Client: The target is a DUF4123 domain-containing protein from Xanthomonadaceae: MIDPALLERLRGVAFDGAATARDGVFAVLDGAMVERLPARLAVSGCEYSCLFSGALDPLLEEAAPHLVRLRADDPFGETVLRQGWNDHWGIVLHAGPGMGLYEVRQHLRRHLRVLDAEGRAMFFRFYDPRVFRLVIPQLERQARRDFFGPIRRFVVEDERPDTVLCFESNGALQGRAVALSPATLDTA

The starting nanobody, numbered sequentially, is: DVQLVESGGGLVQAGGSLRLSCAASGFTRGYYNSYWGRQAPGKGREWVSGIDALLGDTAYASSVKGRFTISRDNAKNTLYLQMNNLKPEDTALYYCVKSLLALPLVALFGDALSYWGQGTQVTVSS

Backbone model:
């Protein structure tokens, strides 16, 4: 859970791309980390969709990753940042112009699996921020381009609770670290 | 307070069978993938088999495919490895592993985002 003193700066980083009115802001939330995620989304008023297709067993749906479109003044988006940040609820992303929930969902679904040494696909939990920040910097150039696709930025927890990692589609492999505390008043 | 405890190892003649068990505690169900790894004397760790936490997809190293079967009992938080038609080259210390990483990635990143048990010895005599 984020320090309340850092929340305003976090909100600014999470919605920075949307300030141009061209990029959509989305989260991929991990149903295994967010208690009763489908029920919370159903009453949130947000556009959302499970990344899995078809009729799902309820236990699978509860644990499944869900894509949610966020807006800067959205109460659910506030909850995601205030309660979920630094508790591994998921990742935030900015998609380019013309990319709605459906288009972002279709792109992300192509990356839910990674091949083993024998060419079999295994489930890839890229939406866990601990997995994301370990693995994404190690992708070769073409695989990184394919993973980003229409996505311009990922905004991800760092190990340091007062730091956010921003991974730009044309940016540094390790991402850009953004400190949340230097722009806030010292509360001591 | 995560814990992984393997059991079921022992001495067996070539062609025989063993069933390994791993009791897991402190892990969120549906979150960590489950694996069996092994390490023969004087050799590096290698992957044997895995089962995906969410979808239940399984994978096997080519050296054990068709002879070993990974399974789990979610109600008991227990992982199993049924080993049939054992060969002397299967002799190793077998580890239960929980990891956030998919199989190809867990092999690349070692212990990162992973928890390993103490291991149970399997010895296959010729």
């Amino acid at each position: 859970m984020i320090d309340p003193a850092l929340l305003e700066r976090l909100r600014g980083v999470a919605f920075d791309g949307a300030a141009t009115a061209r990029d959509g802001v989305f989260a991929v939330l991990d149903g295994a980390m967010v208690e009763r995620l489908p029920a919370r989304l159903a009453v949130s008023g947000c556009e959302y969709s499970c990344l899995f297709s078809g009729a799902l067993d309820p236990l699978l749906e509860e644990a499944a990753p869900h894509l949610v479109r966020l807006r800067a003044d959205d109460p659910f988006g506030e909850t995601v940042l205030r309660q979920g940040w630094n508790d591994h609820w998921g990742i935030v992303l900015h998609a380019g112009p013309g990319m709605g929930l459906y288009e972002v969902r279709q792109h992300l679904r192509r990356h839910l699996r990674v091949l083993d040494a024998e060419g079999r696909a295994m489930f890839f939990r890229f939406y866990d921020p601990r997995v994301f920040r370990l693995v994404i910097p190690q992708l070769e150039r073409q695989a990184r381009r394919d993973f980003f696709g229409p996505i311009r930025r990922f905004v991800v927890e760092d190990e340091r609770p007062d730091t956010v990692l921003c991974f730009e589609s044309n940016g540094a492999l390790q991402g850009r670290a953004v400190a949340l505390s230097p722009a806030t008043l010292d509360t001591a | 307070d995560v814990q992984l405890v393997e059991s079921g190892g022992g001495l067996v003649q070539a062609g025989g069978s063993l069933r390994l068990s791993c009791a897991a505690s402190g892990f969120t169900r549906g979150y960590y993938n489950s694996y069996w790894g092994r390490q023969a004397p004087g050799k590096g760790r290698e992957w044997v088999s895995g089962i995906d936490a969410l979808l239940g997809d399984t994978a096997y190293a080519s050296s054990v495919k068709g002879r070993f079967t990974i399974s789990r009992d979610n109600a008991k938080n227990t992982l199993y490895l049924q080993m049939n038609n054992l060969k002397p080259e299967d002799t190793a210390l077998y580890y239960c592993v929980k990891s956030l990483l998919a199989l190809p990635l867990v092999a690349l990143f070692g212990d990162a985002l992973s928890y390993w048990g103490q291991g149970t010895q399997v010895t296959v005599s010729s």

Consultant: All structures and outcomes here are computed predictions, untested by experiment.

Client: What does Y32P in CDR1 do?

Consultant: Predicted affinity holds about level, so the parent stays. The tyrosine only grazes target R130, whereas proline rests against target R125. Nearby, binder R29 gains a backbone partner in target G31 and binder Y31 leaves target A32, changes that may cancel out.

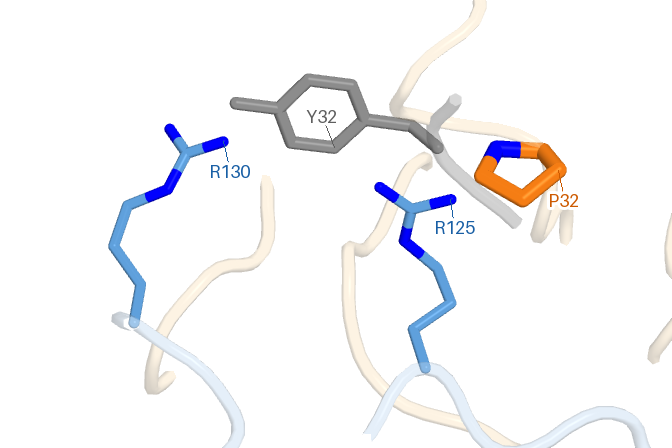
Y32P beside target R125 and R130, with the old side chain gray, the new one orange and target residues blue. Throughout, dashed lines are the polar contacts of just the one model drawn; the text follows the consensus of the predictions, so the two can differ.

Client: And L54G in CDR2?

Consultant: Predicted affinity falls sharply. Leucine sits against a hydrophobic patch formed by target F52, L60, A63 and F123. With glycine there is no reliable pose to inspect, but removing the side chain probably leaves that patch unfilled and loosens the loop.

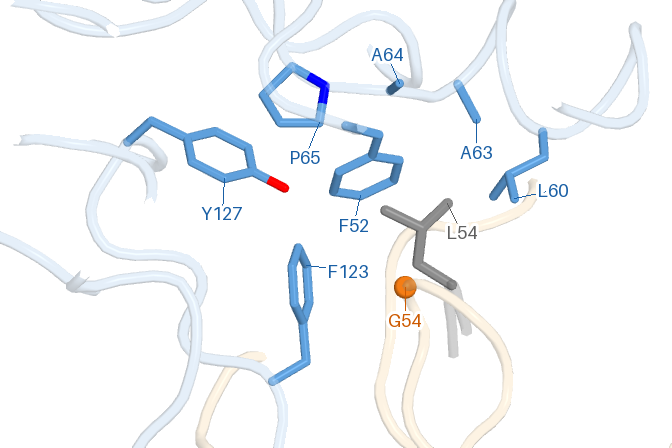
L54G amid target residues including F52, L60, A63 and F123.

Client: How about L103R in CDR3?

Consultant: Predicted affinity falls. Leucine lies against target M122, while arginine forms salt bridges with target D116 and E118 but also approaches the positive R120. That repulsion, plus the cost of stripping water from charged groups, may outweigh the new pairing.

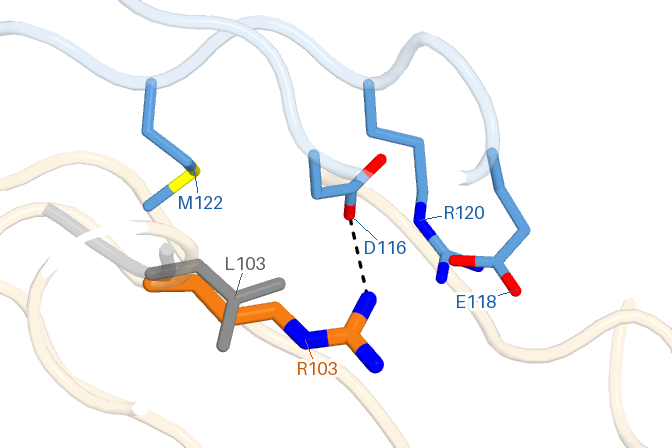
L103R with target D116, E118, R120 and M122.

Client: What happens with L100Q, in the same loop?

Consultant: There is a large fall in predicted affinity. Leucine leans on target R130, whose long stem can offer a nonpolar surface. Glutamine instead hydrogen-bonds to target R125, and binder P104 loses target V114 and L115. A polar amide seems a poor substitute, even with an added backbone bond between binder G30 and target A32.

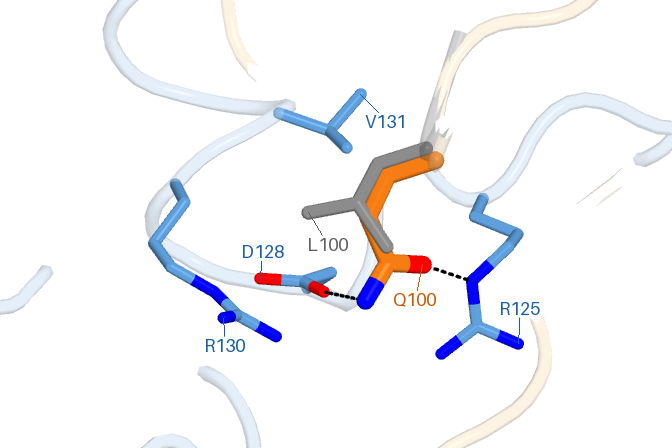
L100Q near target R125, D128, R130 and V131.

Client: What about A102P, also in CDR3?

Consultant: Predicted affinity rises, and this variant becomes the parent. Alanine merely brushes target V114, M122 and F123, but proline settles against V114, M122 and F124. Its ring probably fills this hydrophobic spot while stiffening the loop. Binder R29 also gains a hydrogen bond to the backbone of target A32.

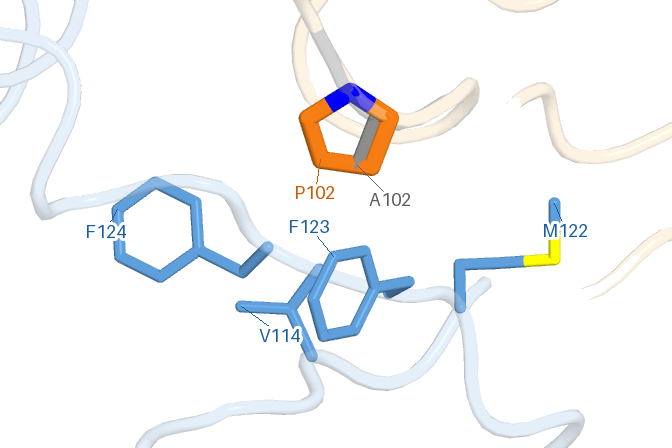
A102P with target V114, M122, F123 and F124.

Client: How does Y32P fare alongside P102?

Consultant: This time predicted affinity falls. Proline again trades a glancing touch on target R130 for contact with R125. Binder D57 gains contacts, but binder R29 loses target M33 and binder Y31 loses target A32 and A63, suggesting that proline unsettles its CDR1 neighbors.

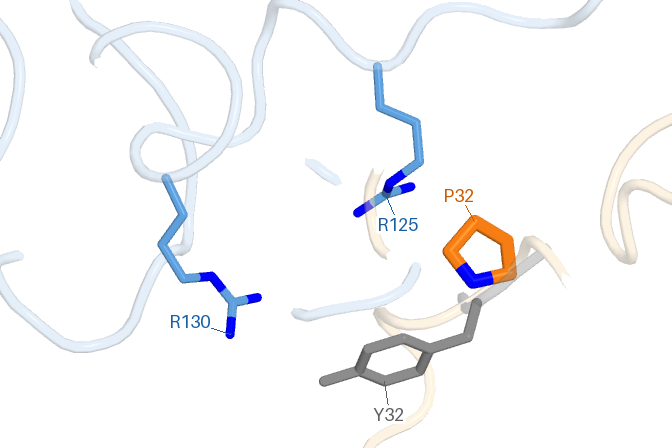
Y32P alongside target R125 and R130.

Client: And L54I?

Consultant: It raises predicted affinity and is carried forward with P102. Isoleucine keeps target F52 and F123, exchanging L60 and A63 for R125 in this pose. Binder Y31 gains a backbone hydrogen bond to R125, while binder R29 loses its bond to target A32. Taken with the glycine result, this suggests the site wants hydrophobic bulk, preferably branched close to the backbone.

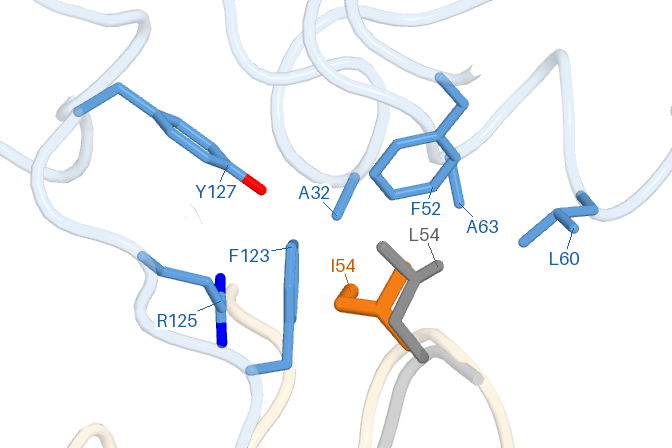
L54I among target residues including F52, L60, A63, F123 and R125.

Client: What does Y32P do with I54 in place?

Consultant: Predicted affinity falls steeply. Proline presses on target R125, which tyrosine only skims, and binder G30 replaces Y31 as that arginine's backbone partner. Binder Y31 also loses target A32, and binder A112 loses target L134. Proline's constrained backbone may conflict with this parent's arrangement, showing how one swap can depend on its background.

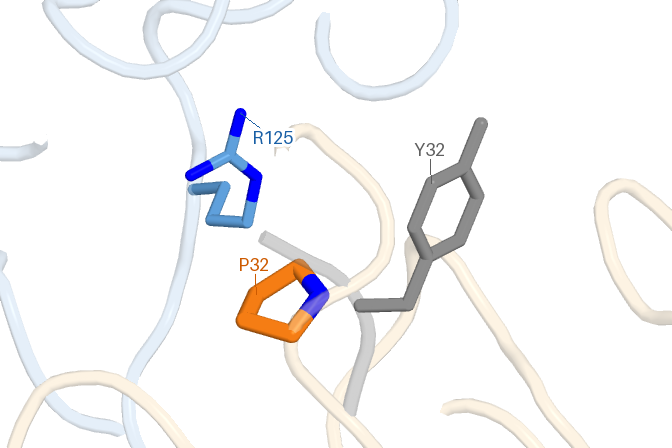
Y32P by target R125, with the old binder laid onto the new pose.

Client: What about its neighbor, with Y31W?

Consultant: Predicted affinity is essentially unchanged, and tyrosine stays. Tryptophan preserves the contact with target A32 and the backbone bond to target R125, and also reaches target A63. There appears to be room for a larger aromatic ring, but little reward.

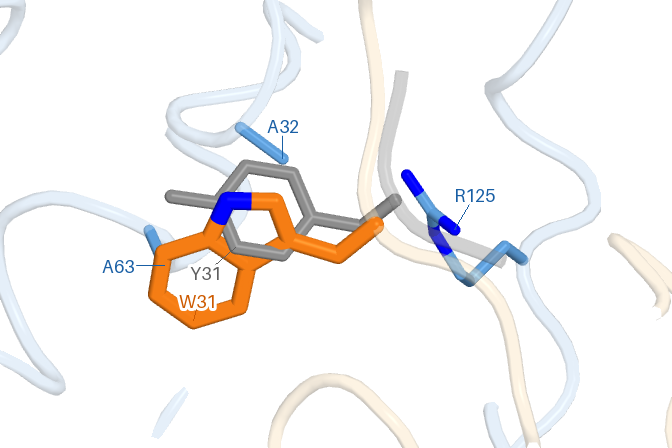
Y31W with target A32, A63 and R125.

Client: How does P104A in CDR3 turn out?

Consultant: Predicted affinity falls a long way. Proline touches target D116 and M122, while alanine keeps only D116. Binder Y31 loses its bond to target R125 too, and a few new contacts elsewhere do not compensate. The ring probably supplies both a nonpolar surface and a fixed loop shape.

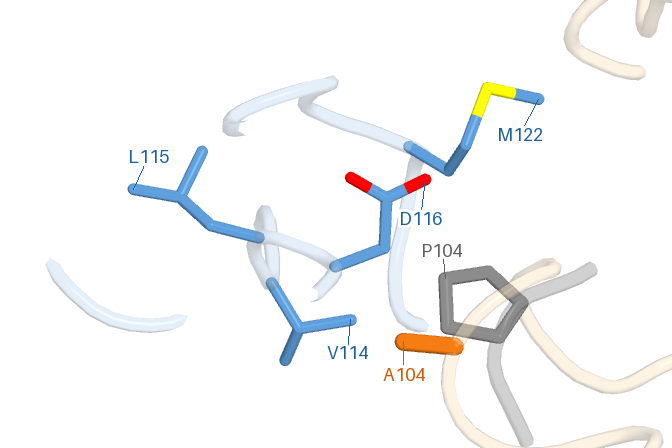
P104A next to target V114, L115, D116 and M122.

Client: And L100Q on the current parent?

Consultant: Again, predicted affinity falls heavily. Glutamine gives up target R130, touches R125 and V131, and hydrogen-bonds to R125, including backbone to backbone. Meanwhile binder Y31 loses target A32 and R125, and binder L55 loses target F52. In both backgrounds, new hydrogen bonds seem unable to replace leucine's nonpolar fit.

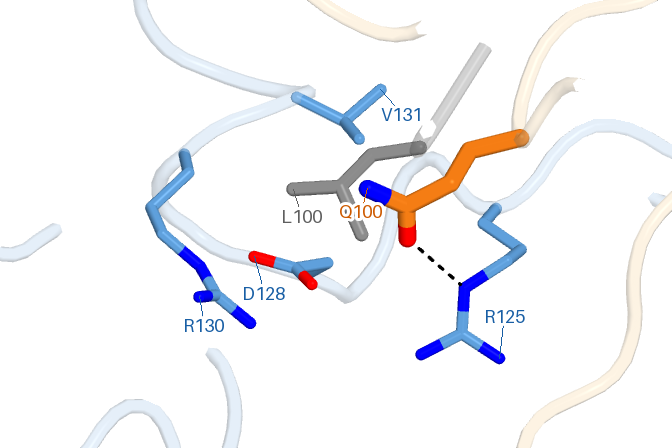
L100Q with target R125, D128, R130 and V131.

Client: What does Y32V give?

Consultant: A fall in predicted affinity. Tyrosine lightly touches target R125 and R130, whereas valine makes no lasting contact. Binder L55 picks up target L60, but binder Y31 loses its bond to R125. As the proline variants also suggest, tyrosine may matter mainly by supporting CDR1.

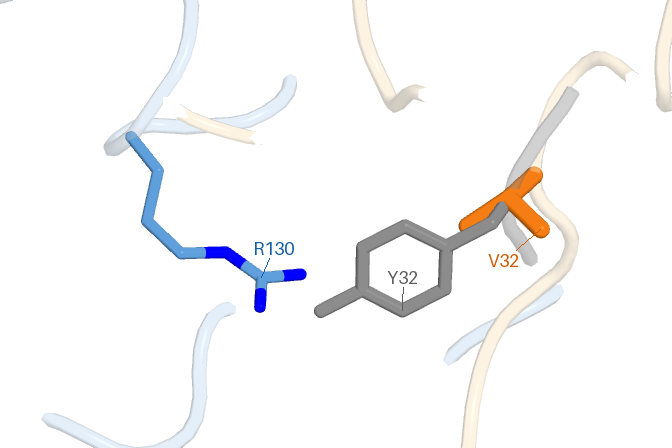
Y32V near target R130.

Client: And T28M, earlier in CDR1?

Consultant: Predicted affinity rises, so M28 joins I54 and P102 in the parent. Threonine grazes target R130, and methionine has no persistent target contact. However, binder R29 gains a salt bridge with target D87 and a backbone hydrogen bond to R130. The benefit is probably indirect, through the positioning of that neighbor.

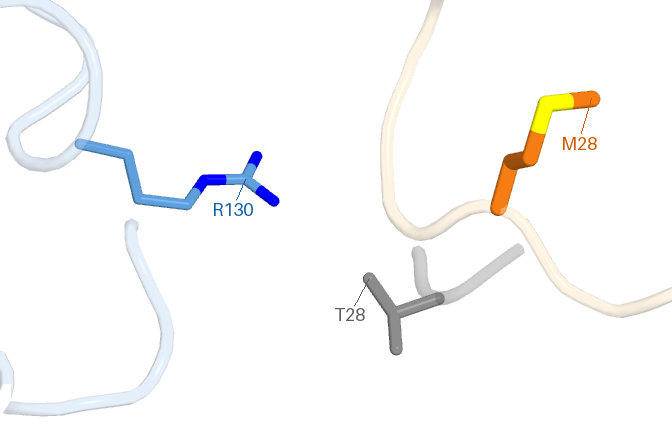
T28M near target R130.

Client: What happens with L55F in CDR2?

Consultant: That lowers predicted affinity. Phenylalanine keeps leucine's contacts with target F52 and F123 and adds L60, but binder D52 loses target F123 and binder I54 loses target R125. The larger ring may nudge its neighbors out of place.

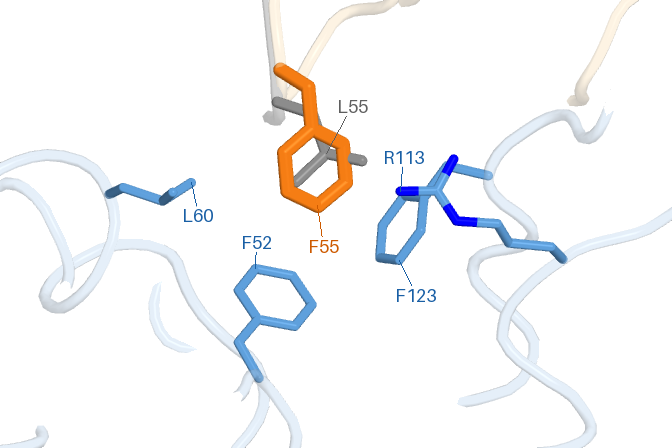
L55F with target F52, L60, R113 and F123.

Client: How about R29D in CDR1?

Consultant: Predicted affinity falls markedly. Arginine lies against target M33, pairs with D87 by salt bridge and hydrogen bond, and bonds through its backbone to R130. Aspartate keeps none of this, plausibly because it is short and shares D87's negative charge. Binder Y31 shifts to other contacts, while binder I54 and L100 lose target R125 and R130, respectively.

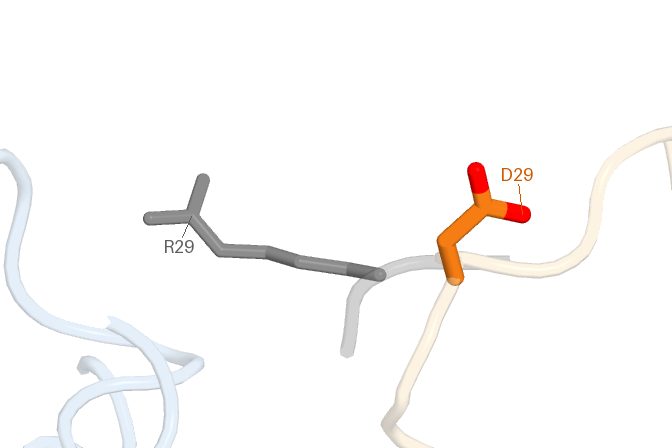
R29D with the old binder laid onto the new pose and no target residue close enough to draw.

Client: What does P102L do?

Consultant: It brings a large fall in predicted affinity. Proline nestles against target V114 and F124, while leucine yields no trustworthy pose. Since proline also outperforms alanine, its compact ring and backbone constraint probably matter more than hydrophobicity alone.

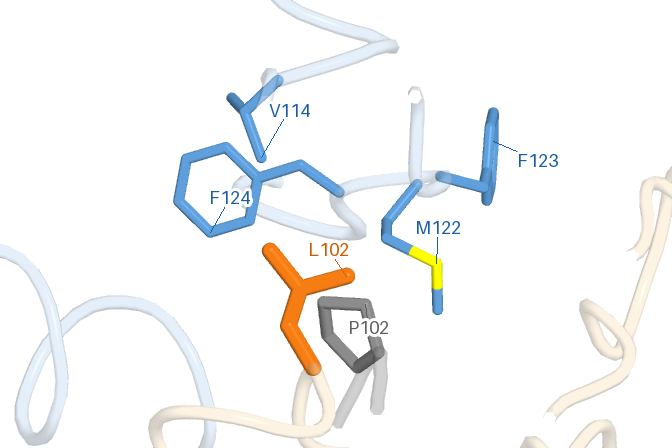
P102L with target V114, M122, F123 and F124.

Client: And L103I?

Consultant: Predicted affinity barely moves, so leucine stays. In this parent it has no stable target contact, and isoleucine only skims target M122. The position seems to tolerate either hydrophobic shape, though the earlier arginine is disfavored.

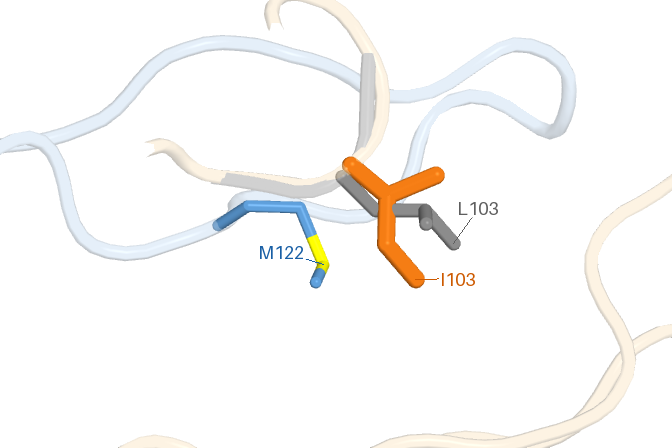
L103I beside target M122.

Client: Which design is best overall?

Consultant: The one carrying T28M, L54I and A102P. Its predicted affinity is far above the start's, and its interface is modelled with confidence: DVQLVESGGGLVQAGGSLRLSCAASGFMRGYYNSYWGRQAPGKGREWVSGIDAILGDTAYASSVKGRFTISRDNAKNTLYLQMNNLKPEDTALYYCVKSLLPLPLVALFGDALSYWGQGTQVTVSS

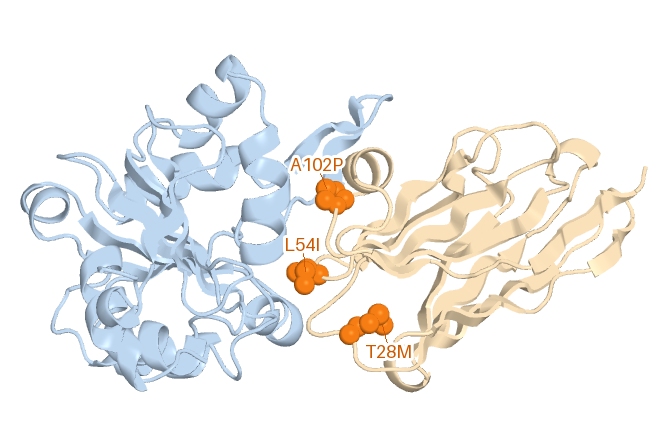
The final complex, with the target pale blue, the binder pale orange and side chains differing from the start as orange spheres.

Client: So what does this target want from a binder?

Consultant: The predictions favor closely fitted hydrophobic side chains with a few polar anchors. In CDR2, binder I54 and L55 cover target F52 and F123. In CDR3, they favor leucine at 100 against target R130, and prolines at 102 and 104 against target V114, F124, D116 and M122. Binder L101, L105, F109, A112 and L113 cover the helical face around target V131, L134 and V135, though no swap probes them.

In CDR1, they favor arginine at 29 for target D87, methionine at 28 beside it, an aromatic at 31 with its backbone bonded to target R125, and tyrosine at 32.

On the binder, they argue against glycine at 54, phenylalanine at 55, glutamine at 100, leucine at 102, arginine at 103, alanine at 104, aspartate at 29, and proline or valine at 32. Here, an extra hydrogen bond or salt bridge is not predicted to pay when it displaces a good hydrophobic fit.